Q: The target is a bacterial DUF433 domain-containing protein, possibly just one domain of it: MGLSWNKMRNIMDGKTNQIVIHSDIQHGQAVIQGTRLPVAVVIGSLAGGMTYEEVMQESGISHQQILDALAYFGELLTMEQAS

The starting design is a 94-residue minibinder: DRIRRRRVTKKVSALRRLSDQRITDGEAKRQLRELFDDLEEFVKQYFEETSPIRRVILLVLIFATLTKIKGIVKKQGGDPELLQIIFEIFPLNM

In silico complex, binder last:
């Protein structure tokens, strides 16, 4: 049993434009709004040992955009555990 | 899709072979062997996984593993060809 794609999309639609999913961007992955940068790249880079500053410099995103990606991933994990 | 899976798998294999050829430090080789084993397994699982949420988790694991590999490559002299292959994997639509 797991969360359906529709439920995951509805959560994203309920969050005002910080993380977006479009079928034409990165094969439908969740990306930071205004970029083509997948949330998974941001989270994975940090988990792999990059600092916030390194991620910001390499990806051209702001500290707030990193926090938005972290919040999205946290919400996603909460939904997977509840299901 | 099958085309994306083939492209990703080919680049990971090339990165693995070239890094083994060019990185000679014994501990770095050991660490890279373990990381590439993990990377190949996560990529396999990602392309077989149908749950959207589990696919995101697998992508995070893949990119974390690639970032650790990049760190070792940088410590070992930052071979520009190795770093270029890693860079190409990140945007190739995992």
């Amino acid at each position: 049993m797991g969360l359906s794609w529709n439920k995951m999309r509805n959560i994203m639609d309920g969050k005002t434009n910080q993380i977006v999913i479009h079928s034409d961007i990165q094969h439908g992955q969740a990306v930071i709004q205004g970029t083509r940068l997948p949330v998974a790249v941001v989270i994975g880079s940090l988990a792999g040992g990059m600092t916030y500053e390194e991620v910001m410099q390499e990806s051209g995103i702001s500290h707030q955009q990193i926090l938005d990606a972290l919040a999205y991933f946290g919400e996603l994990l909460t939904m997977e555990q509840a299901s | 899709d099958r085309i994306r899976r083939r492209r990703v798998t080919k680049k990971v294999s090339a990165l693995r072979r070239l890094s083994d050829q060019r990185i000679t430090d014994g501990e770095a080789k050991r660490q890279l062997r373990e990381l590439f084993d993990d990377l190949e397994e996560f990529v396999k699982q990602y392309f077989e996984e149908t749950s959207p949420i589990r696919r995101v988790i697998l992508l995070v694991l893949i990119f974390a593993t690639l970032t650790k590999i990049k760190g070792i490559v940088k410590k070992q002299g930052g071979d520009p060809e190795l770093l270029q292959i890693i860079f190409e994997i990140f945007p190739l639509n995992m």

Where is the site?

A: It spans the target's helical stretches around Ala40–Gly48 and Phe73–Glu80, plus Glu58 and loop residues including His27 and Gln29. The binder meets it mainly through helix 3. All structures and outcomes here are computed predictions of that interface, not measurements.

Q: The first round pairs I53V with K70F. Binder Ile53 rests against target Leu3, Leu76 and Glu80, and Lys70 forms a salt bridge with target Glu58. What happens?

A: The pair is strongly disfavored by the calculation, leaving no reliable pose. Valine has less reach and phenylalanine no charge, so either could be responsible.

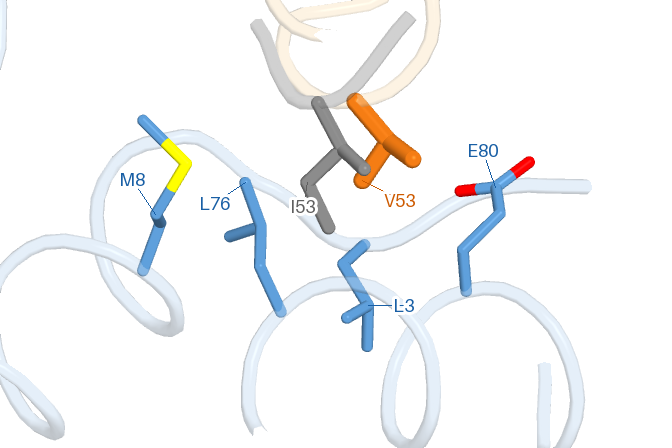
I53V overlaid on the parent's pose near target Leu3, Leu76 and Glu80, with the old side chain gray, the new orange and target residues blue. Throughout, dashed lines are the polar contacts of just the one model drawn; the text counts only contacts that most of the models share.

Q: What about T67Y and M94H? Thr67 lies against target Ser45, Gly48 and Met50, while Met94 grazes target Gln29.

A: They are predicted to be very damaging, and the binder's placement becomes uncertain. Tyrosine may be too bulky so near the target's backbone.

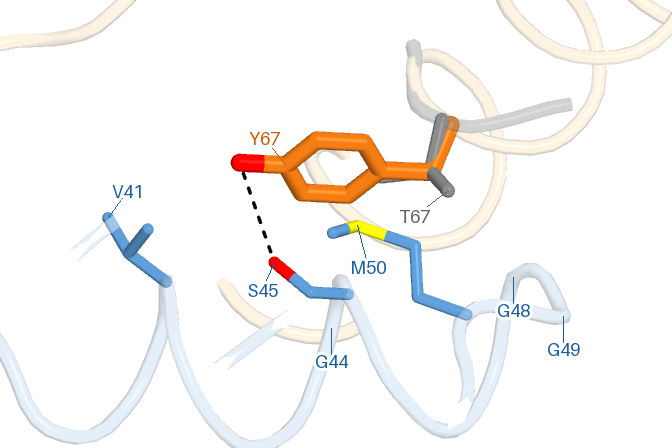
T67Y beside target Ser45, Gly48 and Met50.

Q: And A64V with N93H? Ala64 faces target Gly44 and Ala47, and Asn93 touches target His27.

A: This variant is far inferior by the score, with no dependable pose. Glycine and alanine let helices approach closely, possibly leaving little room for valine.

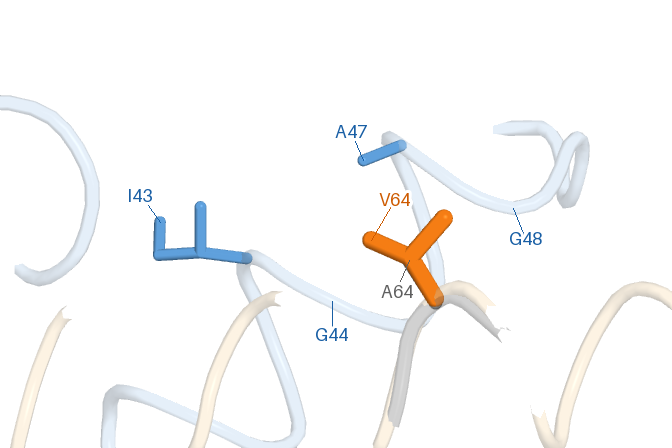
A64V overlaid on the parent's pose near target Gly44 and Ala47.

Q: In helix 4, Phe90 contacts target Val41 and Pro91 brushes target Gln26. How do F90N and P91H fare?

A: They are predicted to be tolerated, without displacing the parent sequence. Asn90 only skims Val41, and His91 has no lasting contact. Binder Asn93 gains a hydrogen bond to Gln26, while contacts with target Trp5 and Gly44 disappear. The ring at 90 seems dispensable.

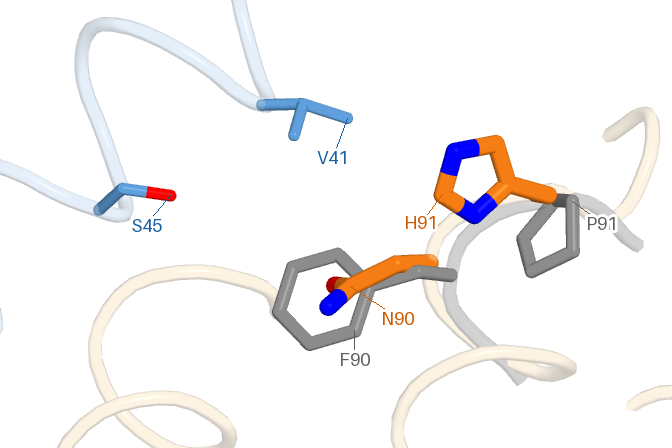
F90N and P91H, with target Val41 and Ser45.

Q: Next come R54L and L59F. Arg54 pairs with target Glu80, and Leu59 meets target Gln29 and Ala40.

A: The calculation heavily disfavors them and finds no convincing pose. The lost charge, the added bulk or both may be to blame.

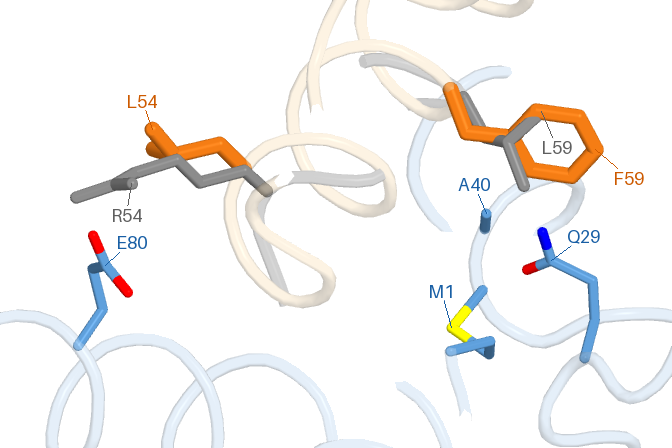
L59F and R54L, with target Gln29, Ala40 and Glu80.

Q: What of F63L and N93M? Phe63 covers target Ala40, Val41 and Gly44, and Asn93 touches target His27.

A: They are predicted to destabilize the complex greatly. Leu63 misses Gly44, Met93 only brushes target Gln29, and binder Pro52 and Leu59 lose target Trp5 and Gln29, respectively. Leucine may cover this flat patch less well than a ring.

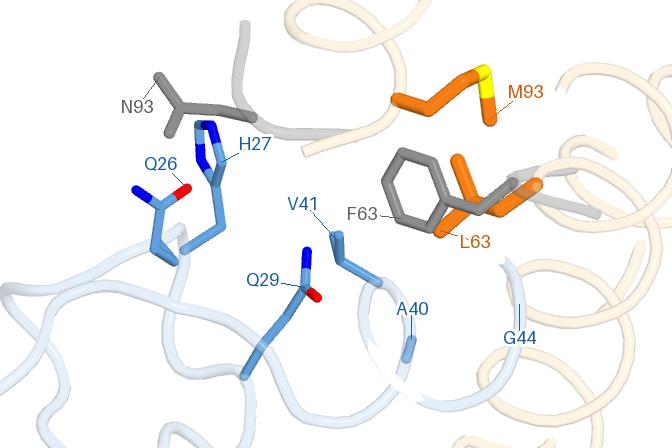
F63L and N93M, with target His27, Gln29, Ala40, Val41 and Gly44.

Q: And R4Q with I53Y? Arg4 leans on target His27, and Ile53 on target Leu3, Leu76 and Glu80.

A: The score drops steeply, and no trustworthy pose emerges. Tyrosine may fit isoleucine's space poorly, though the shorter residue at 4 could also matter.

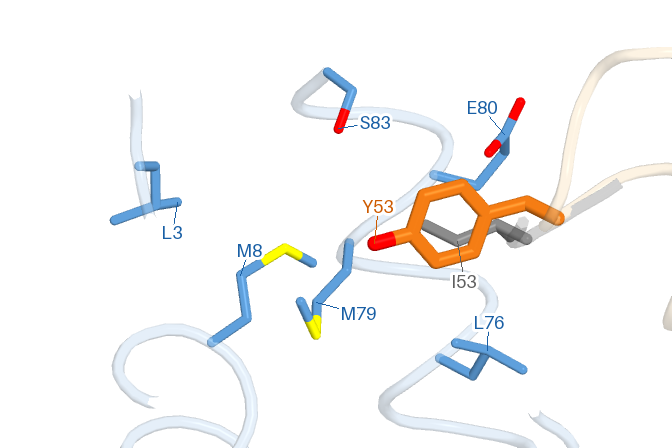
I53Y among target Leu3, Leu76, Met79 and Glu80.

Q: Now K70R and N93L, where Lys70 bridges to target Glu58 and Asn93 touches target His27?

A: This pair is favored by the calculation and becomes the parent sequence. Arg70 keeps the salt bridge, Leu93 makes a backbone hydrogen bond to target Gln29, and binder Pro52 leaves target Trp5. Arginine's broad charged group or the new bond could explain the gain.

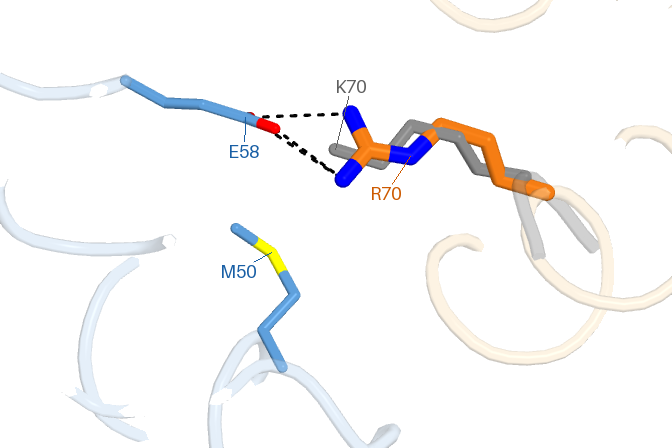
K70R near target Met50 and Glu58.

Q: What follows from T67L and K74R? Thr67 sits against target Ser45, Gly48 and Met50, while Lys74 now just grazes target Glu58.

A: They are predicted to be severely damaging, with no settled pose. As with tyrosine, crowding at 67 is plausible but not isolated.

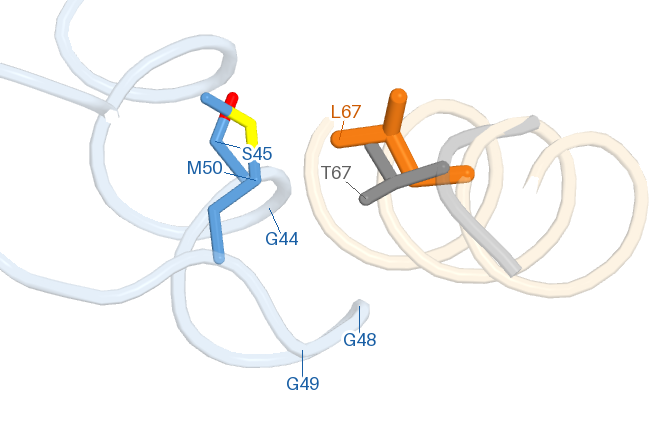
T67L beside target Ser45, Gly48 and Met50.

Q: How about V56T and L58Y? Val56 touches target Phe73 and Leu76, while binder Leu58 has no regular partner.

A: The score is essentially level, so the parent stays. Thr56 holds only Leu76, and Tyr58 remains unengaged. Threonine's valine-like shape probably suffices.

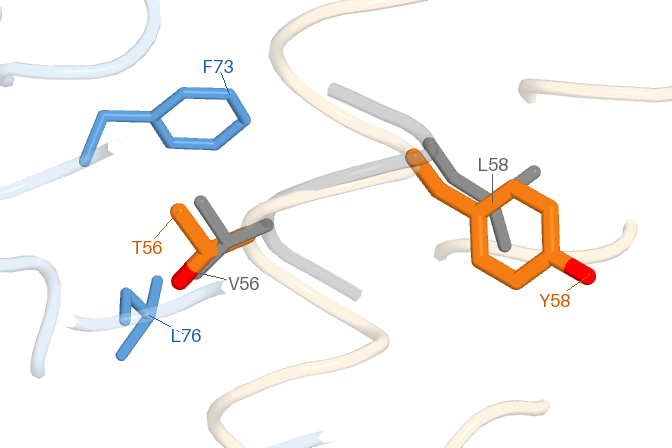
V56T and L58Y, with target Phe73 and Leu76.

Q: And F90R with P91A? Phe90 now only skims target Val41, and Pro91 has no persistent contact.

A: They are predicted to stabilize the complex, and both enter the parent sequence. Arg90 forms a salt bridge with target Glu58, while Ala91 stays free. That bridge is the likeliest cause, though replacing proline may also help the helix.

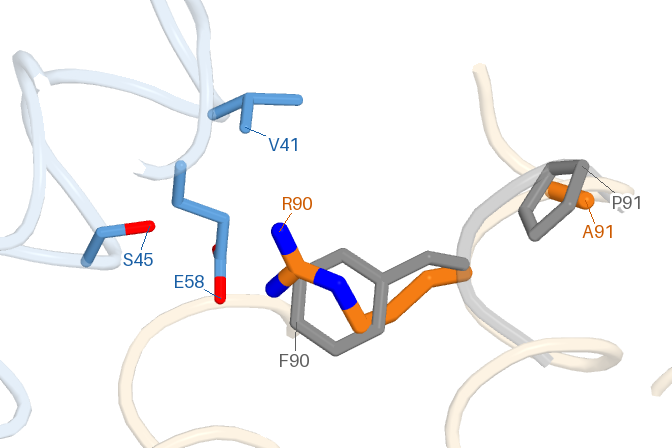
F90R and P91A, with target Val41, Ser45 and Glu58.

Q: What about R4Q with I53M? Arg4 contacts target His27, and Ile53 now meets target Leu76, Met79 and Glu80.

A: The variant is inferior by the score. Gln4 lets go of His27, Met53 loses Glu80, and binder Val56 loses target Phe73. Looser packing in either place could account for it.

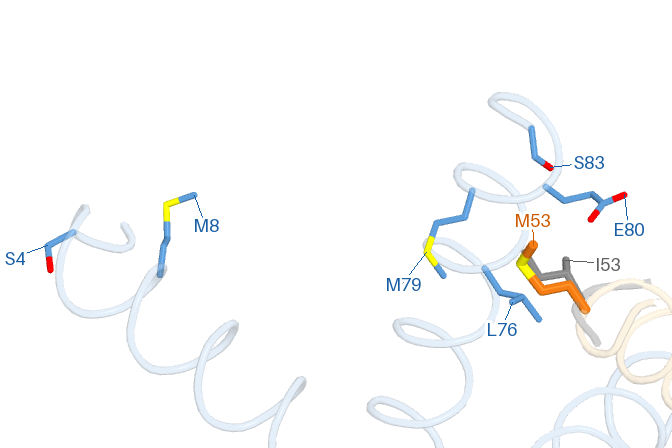
I53M among target Leu76, Met79 and Glu80.

Q: Next are L59P and M94L. Leu59 meets target Gln29 and Ala40. Met94 now rests on target Pro38 and Val41, with a backbone hydrogen bond to His27.

A: They are predicted to destabilize the complex sharply. Pro59 hardly reaches its partners, Leu94 loses Val41, and binder Arg54's bridge to target Glu80 breaks. Proline lacks the backbone NH a helix needs and may distort helix 3.

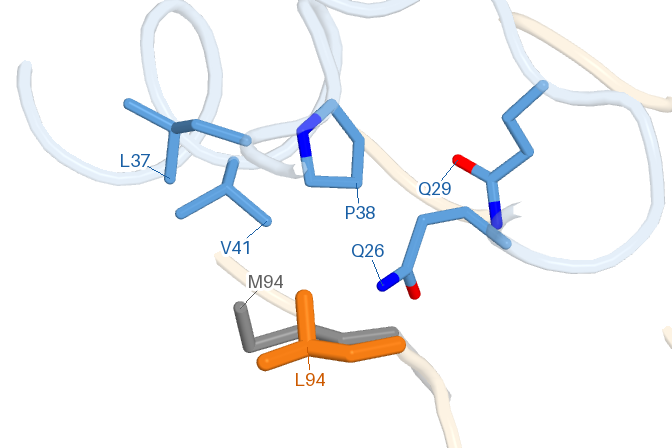
M94L near target Leu37, Pro38 and Val41.

Q: And A64L with M94W? Ala64 faces target Gly44 and Ala47, and Met94 engages target His27, Pro38 and Val41.

A: The calculation strongly disfavors them. Leu64 keeps its neighbors, while Trp94 contacts target Leu37, Pro38 and Ser59 and moves its backbone bond to Gln26. Binder Lys74 and Arg90 gain polar links to target Glu54 and Ser45, but Phe63 loses target Ala40 and Leu93 its bond to Gln29. The extra bulk may shift the binder unfavorably.

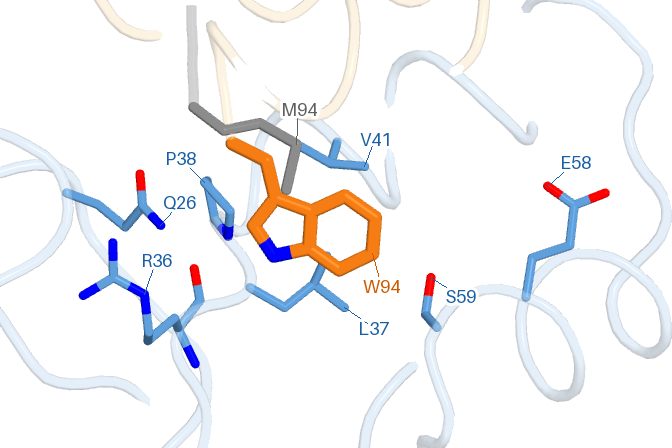
M94W near target Gln26, Leu37, Pro38 and Ser59.

Q: What do R4E and V56A do? Arg4 touches target His27, and Val56 target Phe73 and Leu76.

A: They are predicted to be damaging. Both new residues make only glancing contacts, and binder Phe63 and Leu93 again lose target Ala40 and Gln29. Alanine may underfill its space, or the charge reversal may hurt.

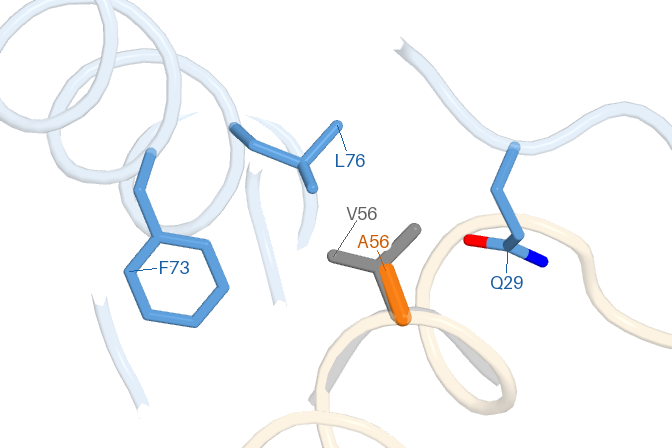
V56A with target Gln29, Phe73 and Leu76.

Q: And P52A with V56T? Pro52 now has no stable partner, and Val56 contacts target Phe73 and Leu76.

A: These are predicted to be neutral and are not kept. Ala52 stays unengaged and Thr56 retains only Leu76, again suggesting that threonine's shape is adequate.

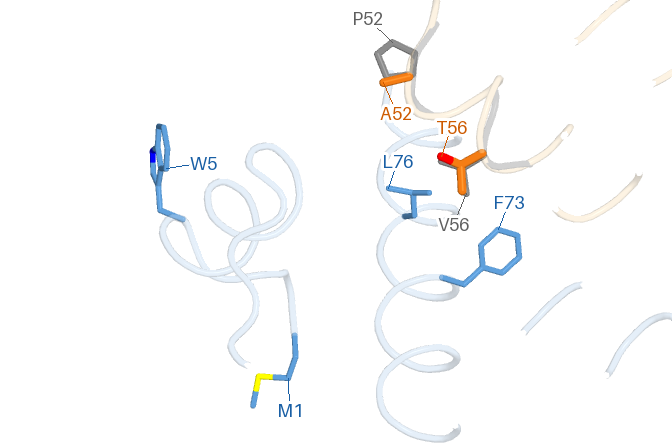
V56T and P52A, with target Trp5, Phe73 and Leu76.

Q: What about R30E and V56L? Arg30, in helix 2, has no consistent target contact, while Val56 touches target Phe73 and Leu76.

A: The score hardly moves, and the parent stands. Glu30 stays free, Leu56 trades Leu76 for target Ala40, and binder Ile53 loses Leu76. The patch apparently accommodates modest repacking.

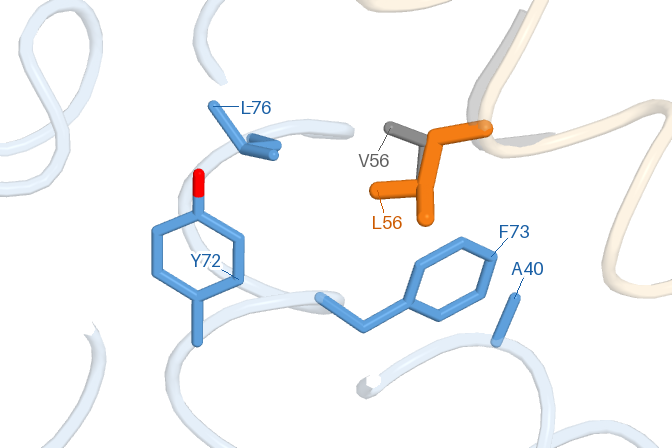
V56L among target Ala40, Phe73 and Leu76.

Q: Which design is best overall?

A: The one carrying K70R, F90R, P91A and N93L, which has a confidently predicted interface and is far superior to the start by the score: DRIRRRRVTKKVSALRRLSDQRITDGEAKRQLRELFDDLEEFVKQYFEETSPIRRVILLVLIFATLTKIRGIVKKQGGDPELLQIIFEIRALLM

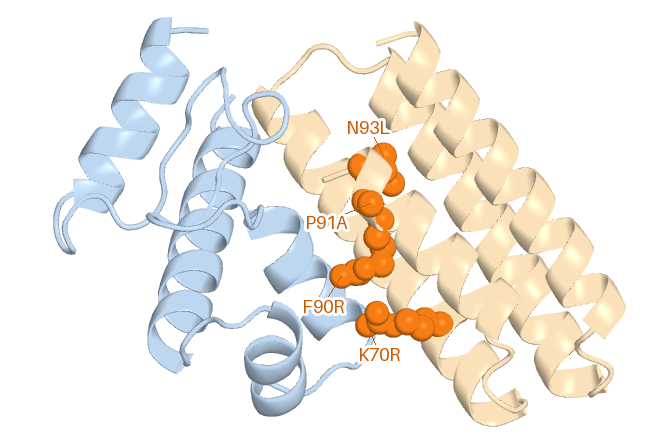
The final complex, with the target pale blue, the binder pale orange and mutated side chains as orange spheres.

Q: What does this target want from a binder?

A: The predictions favor a nonpolar face on helix 3: binder Ile53, Val56, Ile57 and Val60 along the target's Phe73–Glu80 helix, and Leu59 and Phe63 over target Ala40. Position 56 also accepts threonine or leucine. Small Ala64 and Thr67 suit the close approach to target Gly44–Gly48.

Around that face they favor positive charges, with binder Arg54 at target Glu80 and Arg70 and Arg90 at target Glu58. Binder Arg4, Leu93 and Met94 hold the target's His27–Gln29 loop, the latter two through backbone hydrogen bonds.

They argue against bulk at 64 or 67, proline at 59, and replacing Arg4, Ile53, Phe63 or Met94. Every mutation came in a pair, so each single-position lesson remains an inference.